# Editing an antibody Fv against an XRE-family transcriptional regulator

The target is a Selenomonadaceae transcriptional regulator containing an XRE-family HTH domain.

Target sequence: MRLTELRKEKKISQKEFSLIFNVAQNTVSQWETGKRSIDTETLKKIADYFMVTTDYLLGLDEIKSRPSHLEISEDDITLLQKIKNLSPDKREIVDTVIKVNNSDKK

Starting Fv, with heavy (HC) and light (LC) chains each numbered sequentially: VH: QVQLKQSGPGLVAPSQSLSITCTVSGFPPTRSVVSWVRQPPGKGLEWLGVISDIRENNYNSALKSRLTISKDNSKSQVFLKMNSLQSEDTARYYCASLSFTTLTMAYWGQGTSVTVSA VL: DVLMTQSPLSLPVSLGDQASISCRSSQSLQNTEGDNELEWYLQKPGQSPKLLIYKASNRVSGVPNRFSGSGSGTDFTLKISRVEAEDLGVYYCFQSFTTVQTFGGGTKLEIK

Co-folded model of the target and the binder:
Amino acid sequence: MRLTELRKEKKISQKEFSLIFNVAQNTVSQWETGKRSIDTETLKKIADYFMVTTDYLLGLDEIKSRPSHLEISEDDITLLQKIKNLSPDKREIVDTVIKVNNSDKK
Amino acid sequence: QVQLKQSGPGLVAPSQSLSITCTVSGFPPTRSVVSWVRQPPGKGLEWLGVISDIRENNYNSALKSRLTISKDNSKSQVFLKMNSLQSEDTARYYCASLSFTTLTMAYWGQGTSVTVSA
Amino acid sequence: DVLMTQSPLSLPVSLGDQASISCRSSQSLQNTEGDNELEWYLQKPGQSPKLLIYKASNRVSGVPNRFSGSGSGTDFTLKISRVEAEDLGVYYCFQSFTTVQTFGGGTKLEIK
Repeated sequence: MRLTELRKEKKISQKEFSLIFNVAQNTVSQWETGKRSIDTETLKKIADYFMVTTDYLLGLDEIKSRPSHLEISEDDITLLQKIKNLSPDKREIVDTVIKVNNSDKK
Repeated sequence: QVQLKQSGPGLVAPSQSLSITCTVSGFPPTRSVVSWVRQPPGKGLEWLGVISDIRENNYNSALKSRLTISKDNSKSQVFLKMNSLQSEDTARYYCASLSFTTLTMAYWGQGTSVTVSA
Repeated sequence: DVLMTQSPLSLPVSLGDQASISCRSSQSLQNTEGDNELEWYLQKPGQSPKLLIYKASNRVSGVPNRFSGSGSGTDFTLKISRVEAEDLGVYYCFQSFTTVQTFGGGTKLEIK
């Protein structure tokens, strides 16, 4: 569980977090040490508060959050599978095209 | 500067409902954590409950079946509602806001005097 | 719920006296970070309560040095080294350790 990490990134003490979530400070401490399980409803609210997925919060995934403005279609999934099946030399070509076309972010 | 201003009725008939509004300024509405406290005449302070934006409210154990605290963030207002009033509910009712410096009820409204009389 | 017991209920003093107010909780108020989640409030006649002390011993900015809080766990004390007229009123201890928070019954500091 990444609760301690996420809380410290926002520079919020356990006491402040407990007041925001209407729980005792000891409850937050027990959540962070694993001595107390978190109910599903509260887990969702914690993930929403930090703008992360529940899987990331639980430490089951390395993907922190989904882009809120992106919708991923079946066509996007299909395209991704096609890219994953490319040989290394052909993948390098695709990576170059993407890199060149995304440089306008700077 | 944080200010809490209260409004509501002063006289209420038995078995009726109380509704008090607390208007909070000097905080973003979505960061306010507000408690309600009452004081019967000549008696001590009694904590009633607390609201934030995220989880369910906490209430005084003896009163929770009759209490509702709610927020309207667009108006920066917090509301106390209490049902089935009796003479024992005669008191001065305060709202108090959390200071994020001390993590305490550091900002208090002026109080609303409520009398329940037959 | 955590029961908060204050003593004495009334504390008559002469100006310049030292005053000592006791607060006892029915369970420990010390959290896992070592802080005691106990506060002291003063309510002067006709006024809203005012925070004096938080975390048992921390004075709020602007509170005179003659106020000091001490104690840990279940036993807490507020001391006033030299009582002034502006210190008169009712003192409340308050615990924020549990989700249902509670005040002590109050101690009235008044002229002897």

Every structure and every effect on binding described here comes from calculation rather than experiment.

## HC I54Q and HC N58S

The CDR-H2 mutant combining HC I54Q and HC N58S is predicted to be strongly deleterious. In the starting design, which serves as the baseline, HC I54 rests against target I20, F21, K45 and Y49, while HC N58 hydrogen-bonds to the backbone of target N22. The mutant cannot be placed reliably on the target. A polar glutamine may suit this largely hydrophobic patch poorly, but the two edits are not separated.

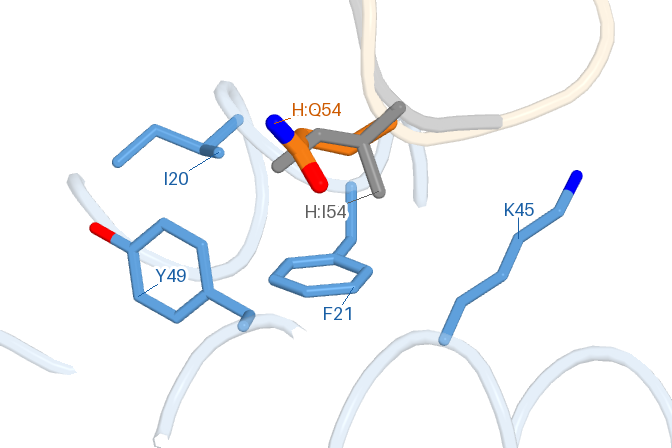
HC I54Q beside target I20, F21, K45 and Y49, with the old side chain in gray, the new one in orange and target residues in blue. Here and below, any dashes link polar atoms that lie close in one sampled model; the description keeps to bonds found in a majority of the models.

## LC S96T

LC S96T, in CDR-L3, is predicted to be beneficial. The serine hydrogen-bonds to target K15 through its backbone, and the threonine keeps that bond while adding another to the same lysine. Its branched side chain may hold the hydroxyl in a more useful orientation. This mutant becomes the baseline.

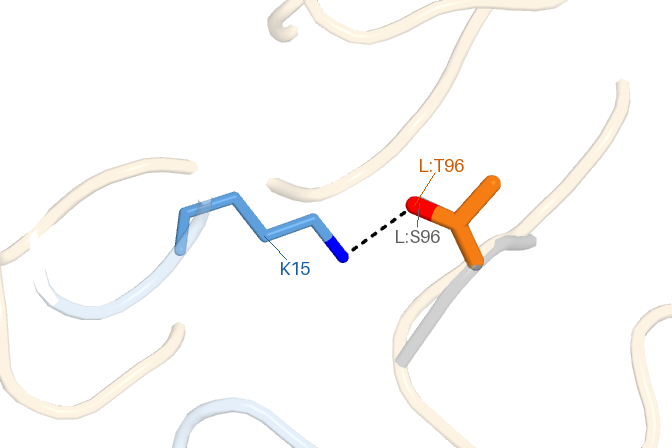
LC S96T with target K15.

## HC D53F, HC R55D and HC N57I

Together, the CDR-H2 edits HC D53F, R55D and N57I outperform the baseline in silico and are carried forward. HC D53 has no stable contact, whereas the phenylalanine lies against target I20 and Y49. HC R55D gives up packing with target F21 and V23 and a hydrogen bond to target T42, and HC position 57 only grazes target N22 before and after.

Nearby, HC S52 and E56 gain packing, while HC F100 loses target I20 and LC E33 loses target Q14. Covering hydrophobic surface with the new ring plausibly outweighs the losses, although no edit can be credited alone.

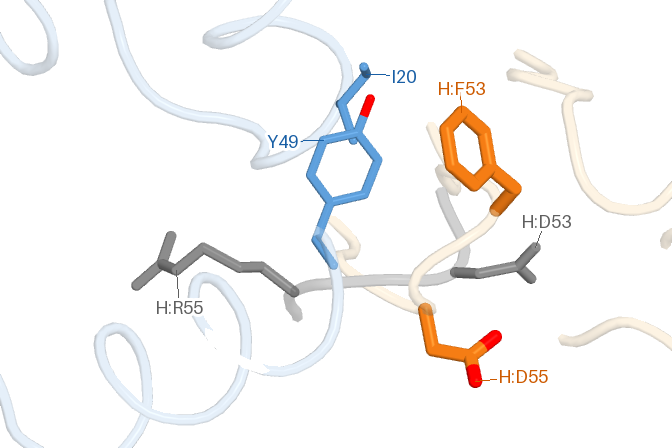
HC R55D and D53F with target I20 and Y49, the old binder superimposed on the new pose.

## HC S52T and HC I54V

The calculation favors the CDR-H2 pair HC S52T and HC I54V, and both join the baseline. Their own contacts persist: HC T52 packs against target I20 and hydrogen-bonds to its backbone, and HC V54 meets target I20 and F21. Around them, the HC D55 backbone gains a bond to target K45. Hydrogen bonding to target N22 passes from HC E56 and N58 to the HC I57 backbone, with HC N58 now packing there instead. These small changes in shape may let the loop settle more closely.

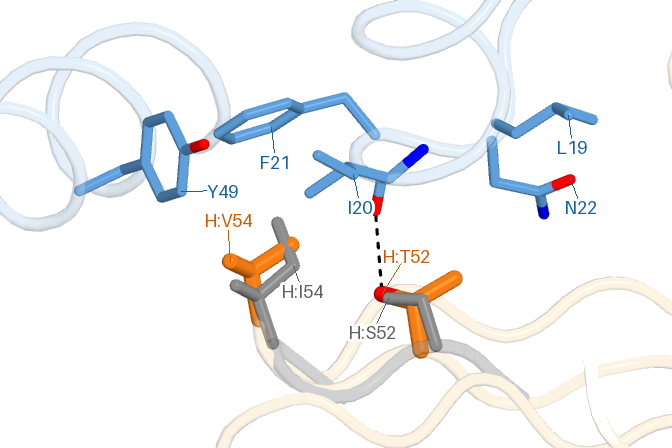
HC I54V and S52T among target L19, I20, F21, N22 and Y49.

## HC L98I, LC T32S and LC E37D

The mutant carrying HC L98I, LC T32S and LC E37D is expected to be a weaker binder and is not retained. In CDR-H3, isoleucine scarcely reaches target L19, against which the leucine packs. In CDR-L1, serine preserves the hydrogen bonds to target Q25 and N26 but loses packing with target N26 and S29, while aspartate maintains the salt bridge to target K15. LC F97 also leaves target N26. Reduced packing is a likely cause, apparently not offset by a new bond from LC E33 to the target Q14 backbone.

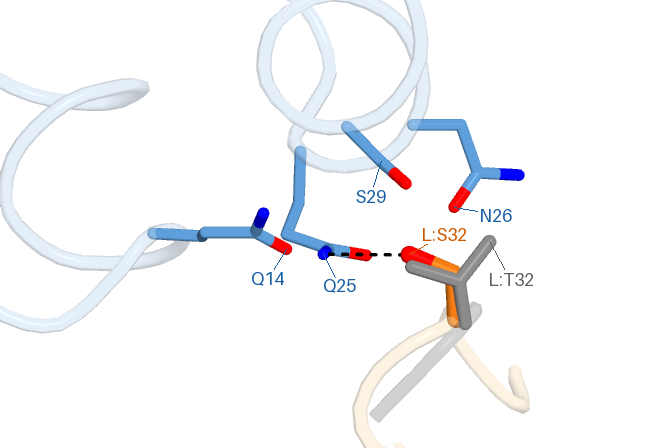
LC T32S near target Q14, Q25, N26 and S29.

## HC I57K

HC I57K is predicted to be neutral, so the baseline keeps isoleucine. Both residues hydrogen-bond to target N22 through their backbone. A main-chain contact asks little of the side chain, which probably explains why this CDR-H2 position accepts a charge in place of a hydrocarbon.

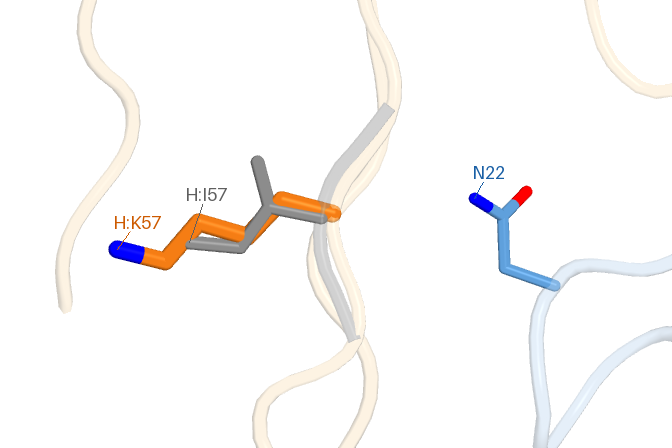
HC I57K next to target N22.

## HC F100D

HC F100D, in CDR-H3, is strongly disfavored by the calculation and is dropped. The phenylalanine packs against E16 on a target helix, whereas the aspartate makes no lasting contact. LC T32 also loses its packing with target S29. This single edit suggests that the ring supplies important contact surface, and a carboxylate near target E16 may add repulsion.

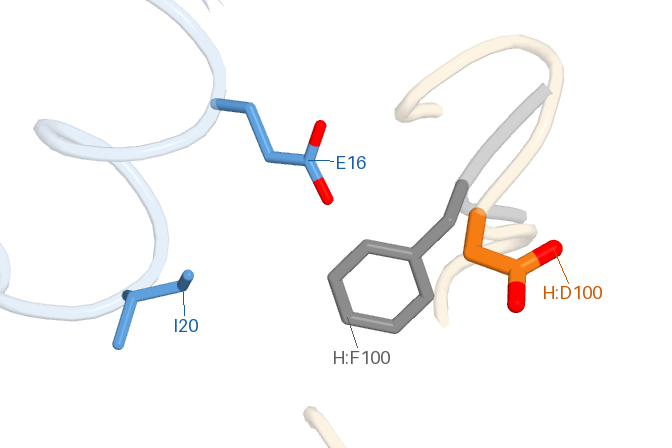
HC F100D with target E16 and I20.

## HC V54F and HC F100A

With HC V54F and HC F100A, the design underperforms in silico by a wide margin, and the baseline stands. Before the edits, HC V54 contacts target I20 and F21, and HC F100 contacts target E16. Afterward, no dependable binding geometry emerges. A bulky ring may crowd the first site while alanine strips packing from the second, and either could account for the result.

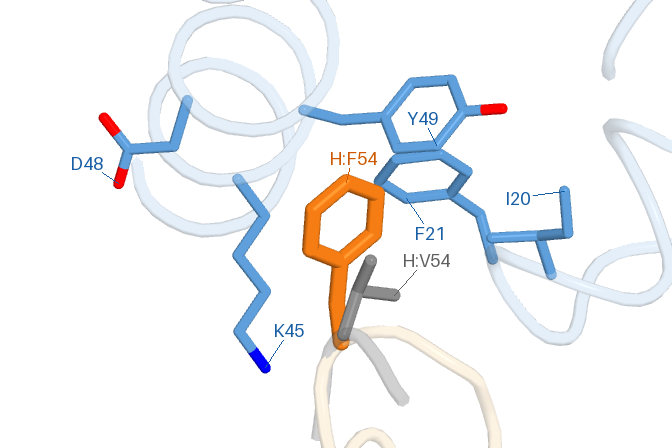
HC V54F, overlaid on the earlier design's pose, with target I20, F21, K45, D48 and Y49.

## HC V33I, HC E56M and LC N31Q

The combination of HC V33I, HC E56M and LC N31Q is expected to be a stronger binder and becomes the baseline. In CDR-H1, the larger isoleucine reaches target I20, where valine makes no consistent contact. In CDR-H2, methionine retains packing with target F21 and K45 but gives up the glutamate's salt bridge to that lysine and its contact with target N22.

In CDR-L1, glutamine adds a hydrogen bond to the existing packing with target Q25. LC E33 now bonds to that residue too, while LC T32 loses its bonds to target Q25 and N26. Fuller nonpolar coverage and the longer amide could both contribute, but their shares are unresolved.

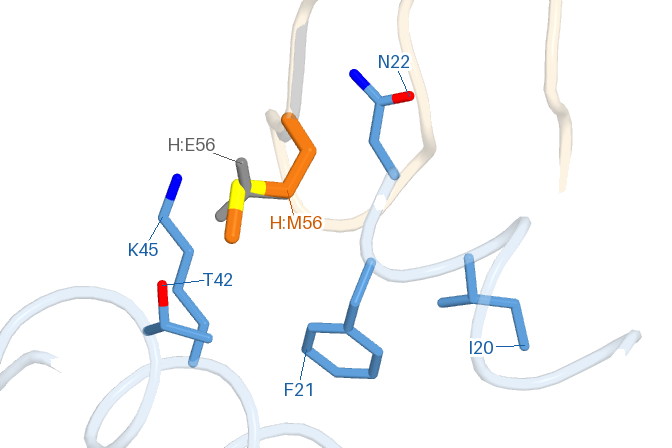
HC E56M among target I20, F21, N22, T42 and K45.

## LC T99V

LC T99V, in CDR-L3, performs on a par with the baseline in silico and is not adopted. Threonine packs against V23 in a target loop, and the similarly shaped valine touches target N22 as well. HC N58 gains a hydrogen bond to the target N22 backbone as HC I57 loses its bond to that residue, so the changes may roughly cancel.

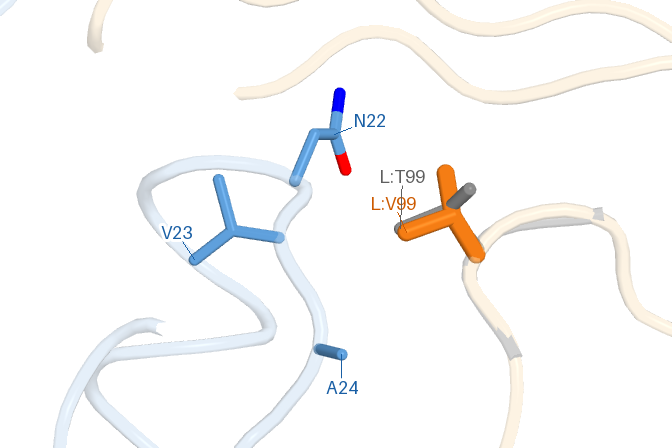
LC T99V beside target N22, V23 and A24.

## HC R31D, HC T52A and HC I57L

HC R31D, T52A and I57L are jointly predicted to be highly deleterious, and none is kept. The CDR-H1 edit HC R31D removes only a glancing contact with target Y49. HC A52 still packs against target I20 but has no hydroxyl to bond to its backbone, and HC L57 loses the backbone bond to target N22.

The loop also rearranges. HC F53 gains contacts with target I20 and F21, HC V54 leaves those residues for target K45, and HC D55 loses its bond to that lysine. The missing hydroxyl may be an anchor for CDR-H2, though this mutant does not isolate it.

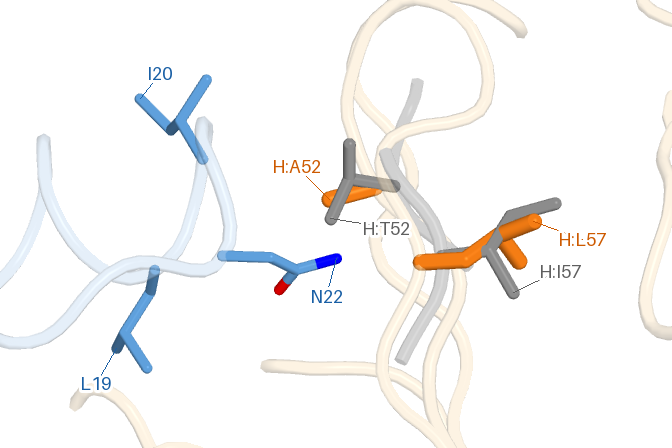
HC T52A and I57L with target L19, I20 and N22.

## HC R31E and LC T96W

The calculation disfavors HC R31E paired with LC T96W, leaving the baseline unchanged. The glutamate loses the arginine's marginal contact with target Y49. Tryptophan keeps the backbone bond to target K15 and adds packing with target L19, but lacks threonine's additional bond to the lysine. HC I57 and N58 lose contacts with target N22, and LC E33 loses its bond to target Q25. The large indole may displace neighboring loops, although the charge reversal could also contribute.

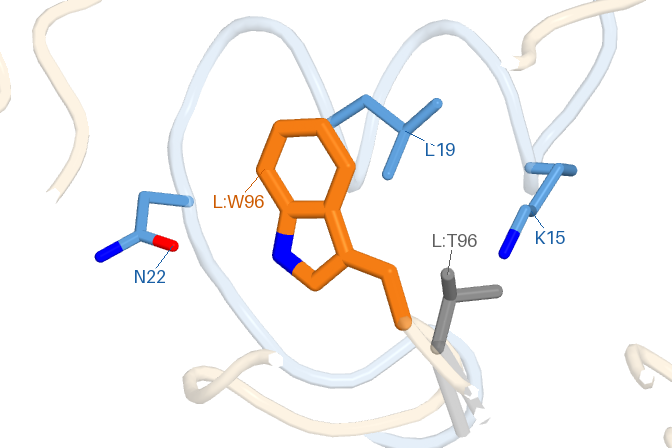
LC T96W near target K15, L19 and N22.

## LC E33D

LC E33D, in CDR-L1, is expected to bind about as well as the baseline, which retains glutamate. Either carboxylate hydrogen-bonds to target Q25, suggesting that this contact tolerates a shorter side chain.

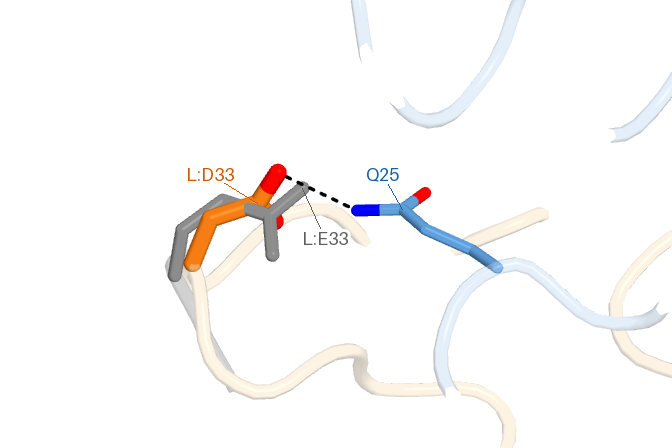
LC E33D with target Q25.

## HC F53L and HC I57T

The mutant with HC F53L and HC I57T is predicted to be neutral and is not carried forward. Leucine covers target I20 and Y49 as phenylalanine does, and threonine preserves the backbone bond to target N22. HC D55 loses its bond to target K45 without an evident net cost. Hydrophobic bulk, more than aromaticity, appears to be what HC position 53 provides.

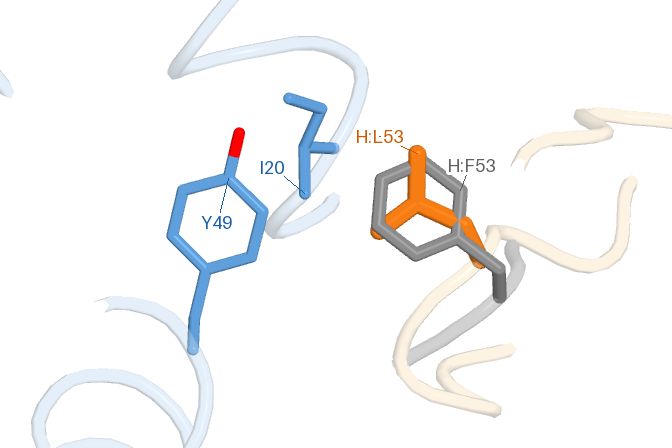
HC F53L beside target I20 and Y49.

## HC T52I, HC L98F and HC F100K

Combining HC T52I, L98F and F100K gives a mutant that is expected to be a much weaker binder, and it is discarded. The baseline residues engage target I20, L19 and E16, respectively, along one helix. The mutant's placement is too uncertain to assign contacts. Isoleucine cannot supply threonine's hydroxyl bond, phenylalanine may crowd target L19, and lysine removes a ring, so several causes are possible. A positive charge that could complement target E16 does not rescue the combination.

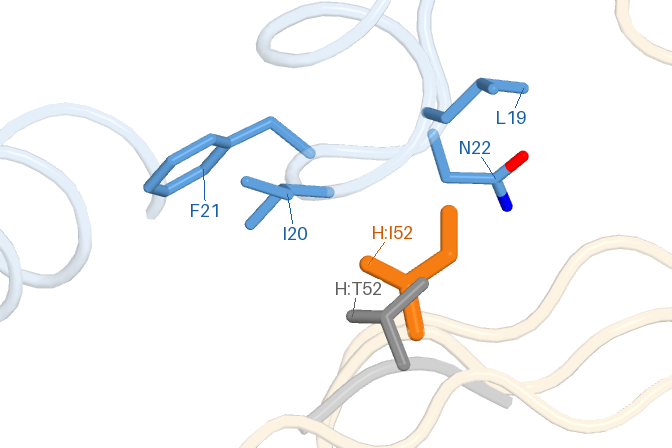
HC T52I, overlaid on the earlier design's pose, with target L19, I20, F21 and N22.

## HC T52D, HC V54I and LC T99Q

HC T52D, HC V54I and LC T99Q together underperform severely in silico and are not adopted. In the baseline, HC T52 bonds to the target I20 backbone, HC V54 contacts target I20, F21 and K45, and LC T99 rests on target V23. No trustworthy model of the mutant complex results. Since earlier baselines accommodate HC I54, the other edits are likelier causes, particularly the charge introduced beside hydrophobic target I20.

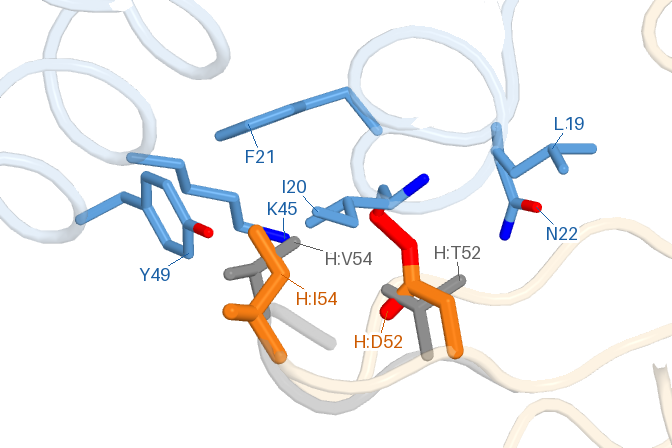
HC V54I and T52D among target L19, I20, F21, N22, K45 and Y49.

## The combined edits

The best design overall carries HC V33I, S52T, D53F, I54V, R55D, E56M and N57I, with LC N31Q and S96T. It is expected to be a much stronger binder than the starting Fv, and its interface is modelled with confidence.

Final sequence: VH: QVQLKQSGPGLVAPSQSLSITCTVSGFPPTRSIVSWVRQPPGKGLEWLGVITFVDMINYNSALKSRLTISKDNSKSQVFLKMNSLQSEDTARYYCASLSFTTLTMAYWGQGTSVTVSA VL: DVLMTQSPLSLPVSLGDQASISCRSSQSLQQTEGDNELEWYLQKPGQSPKLLIYKASNRVSGVPNRFSGSGSGTDFTLKISRVEAEDLGVYYCFQTFTTVQTFGGGTKLEIK

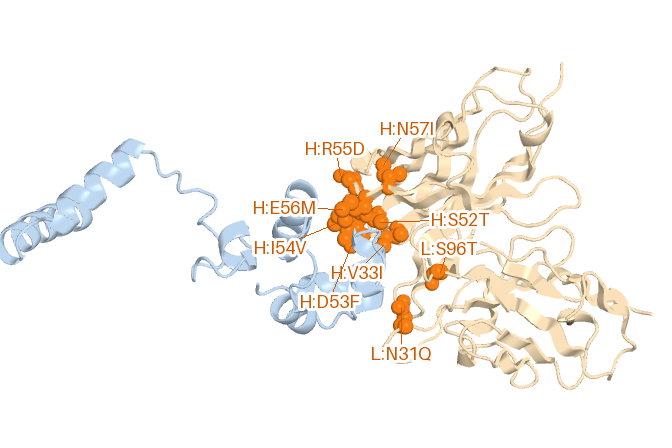
The whole final complex, with the target in pale blue, the binder in pale orange and side chains that differ from the start as orange spheres.

## What the target wants from a binder

The predictions favor nonpolar coverage of target I20, F21 and Y49: isoleucine at HC 33, phenylalanine or leucine at HC 53, a compact valine at HC 54 and methionine at HC 56. Beside these, HC 52 appears to need a small hydroxyl-bearing residue that bonds to the target I20 backbone. HC L98, F100 and L103 extend the packing over target K15, E16 and L19.

The favored polar contacts come largely from the light chain, with LC T96 and an acidic LC 37 at target K15, and LC Q31 and an acidic LC 33 at target Q25. HC 57 acts through its backbone and accepts isoleucine, lysine or threonine, while LC 99 accepts threonine or valine.

The calculations argue most directly against replacing HC F100 with aspartate. On the less certain evidence of combined edits, they also discourage removing the HC 52 hydroxyl, placing a polar or aromatic residue at HC 54, reshaping HC L98, making HC 31 acidic or putting tryptophan at LC 96.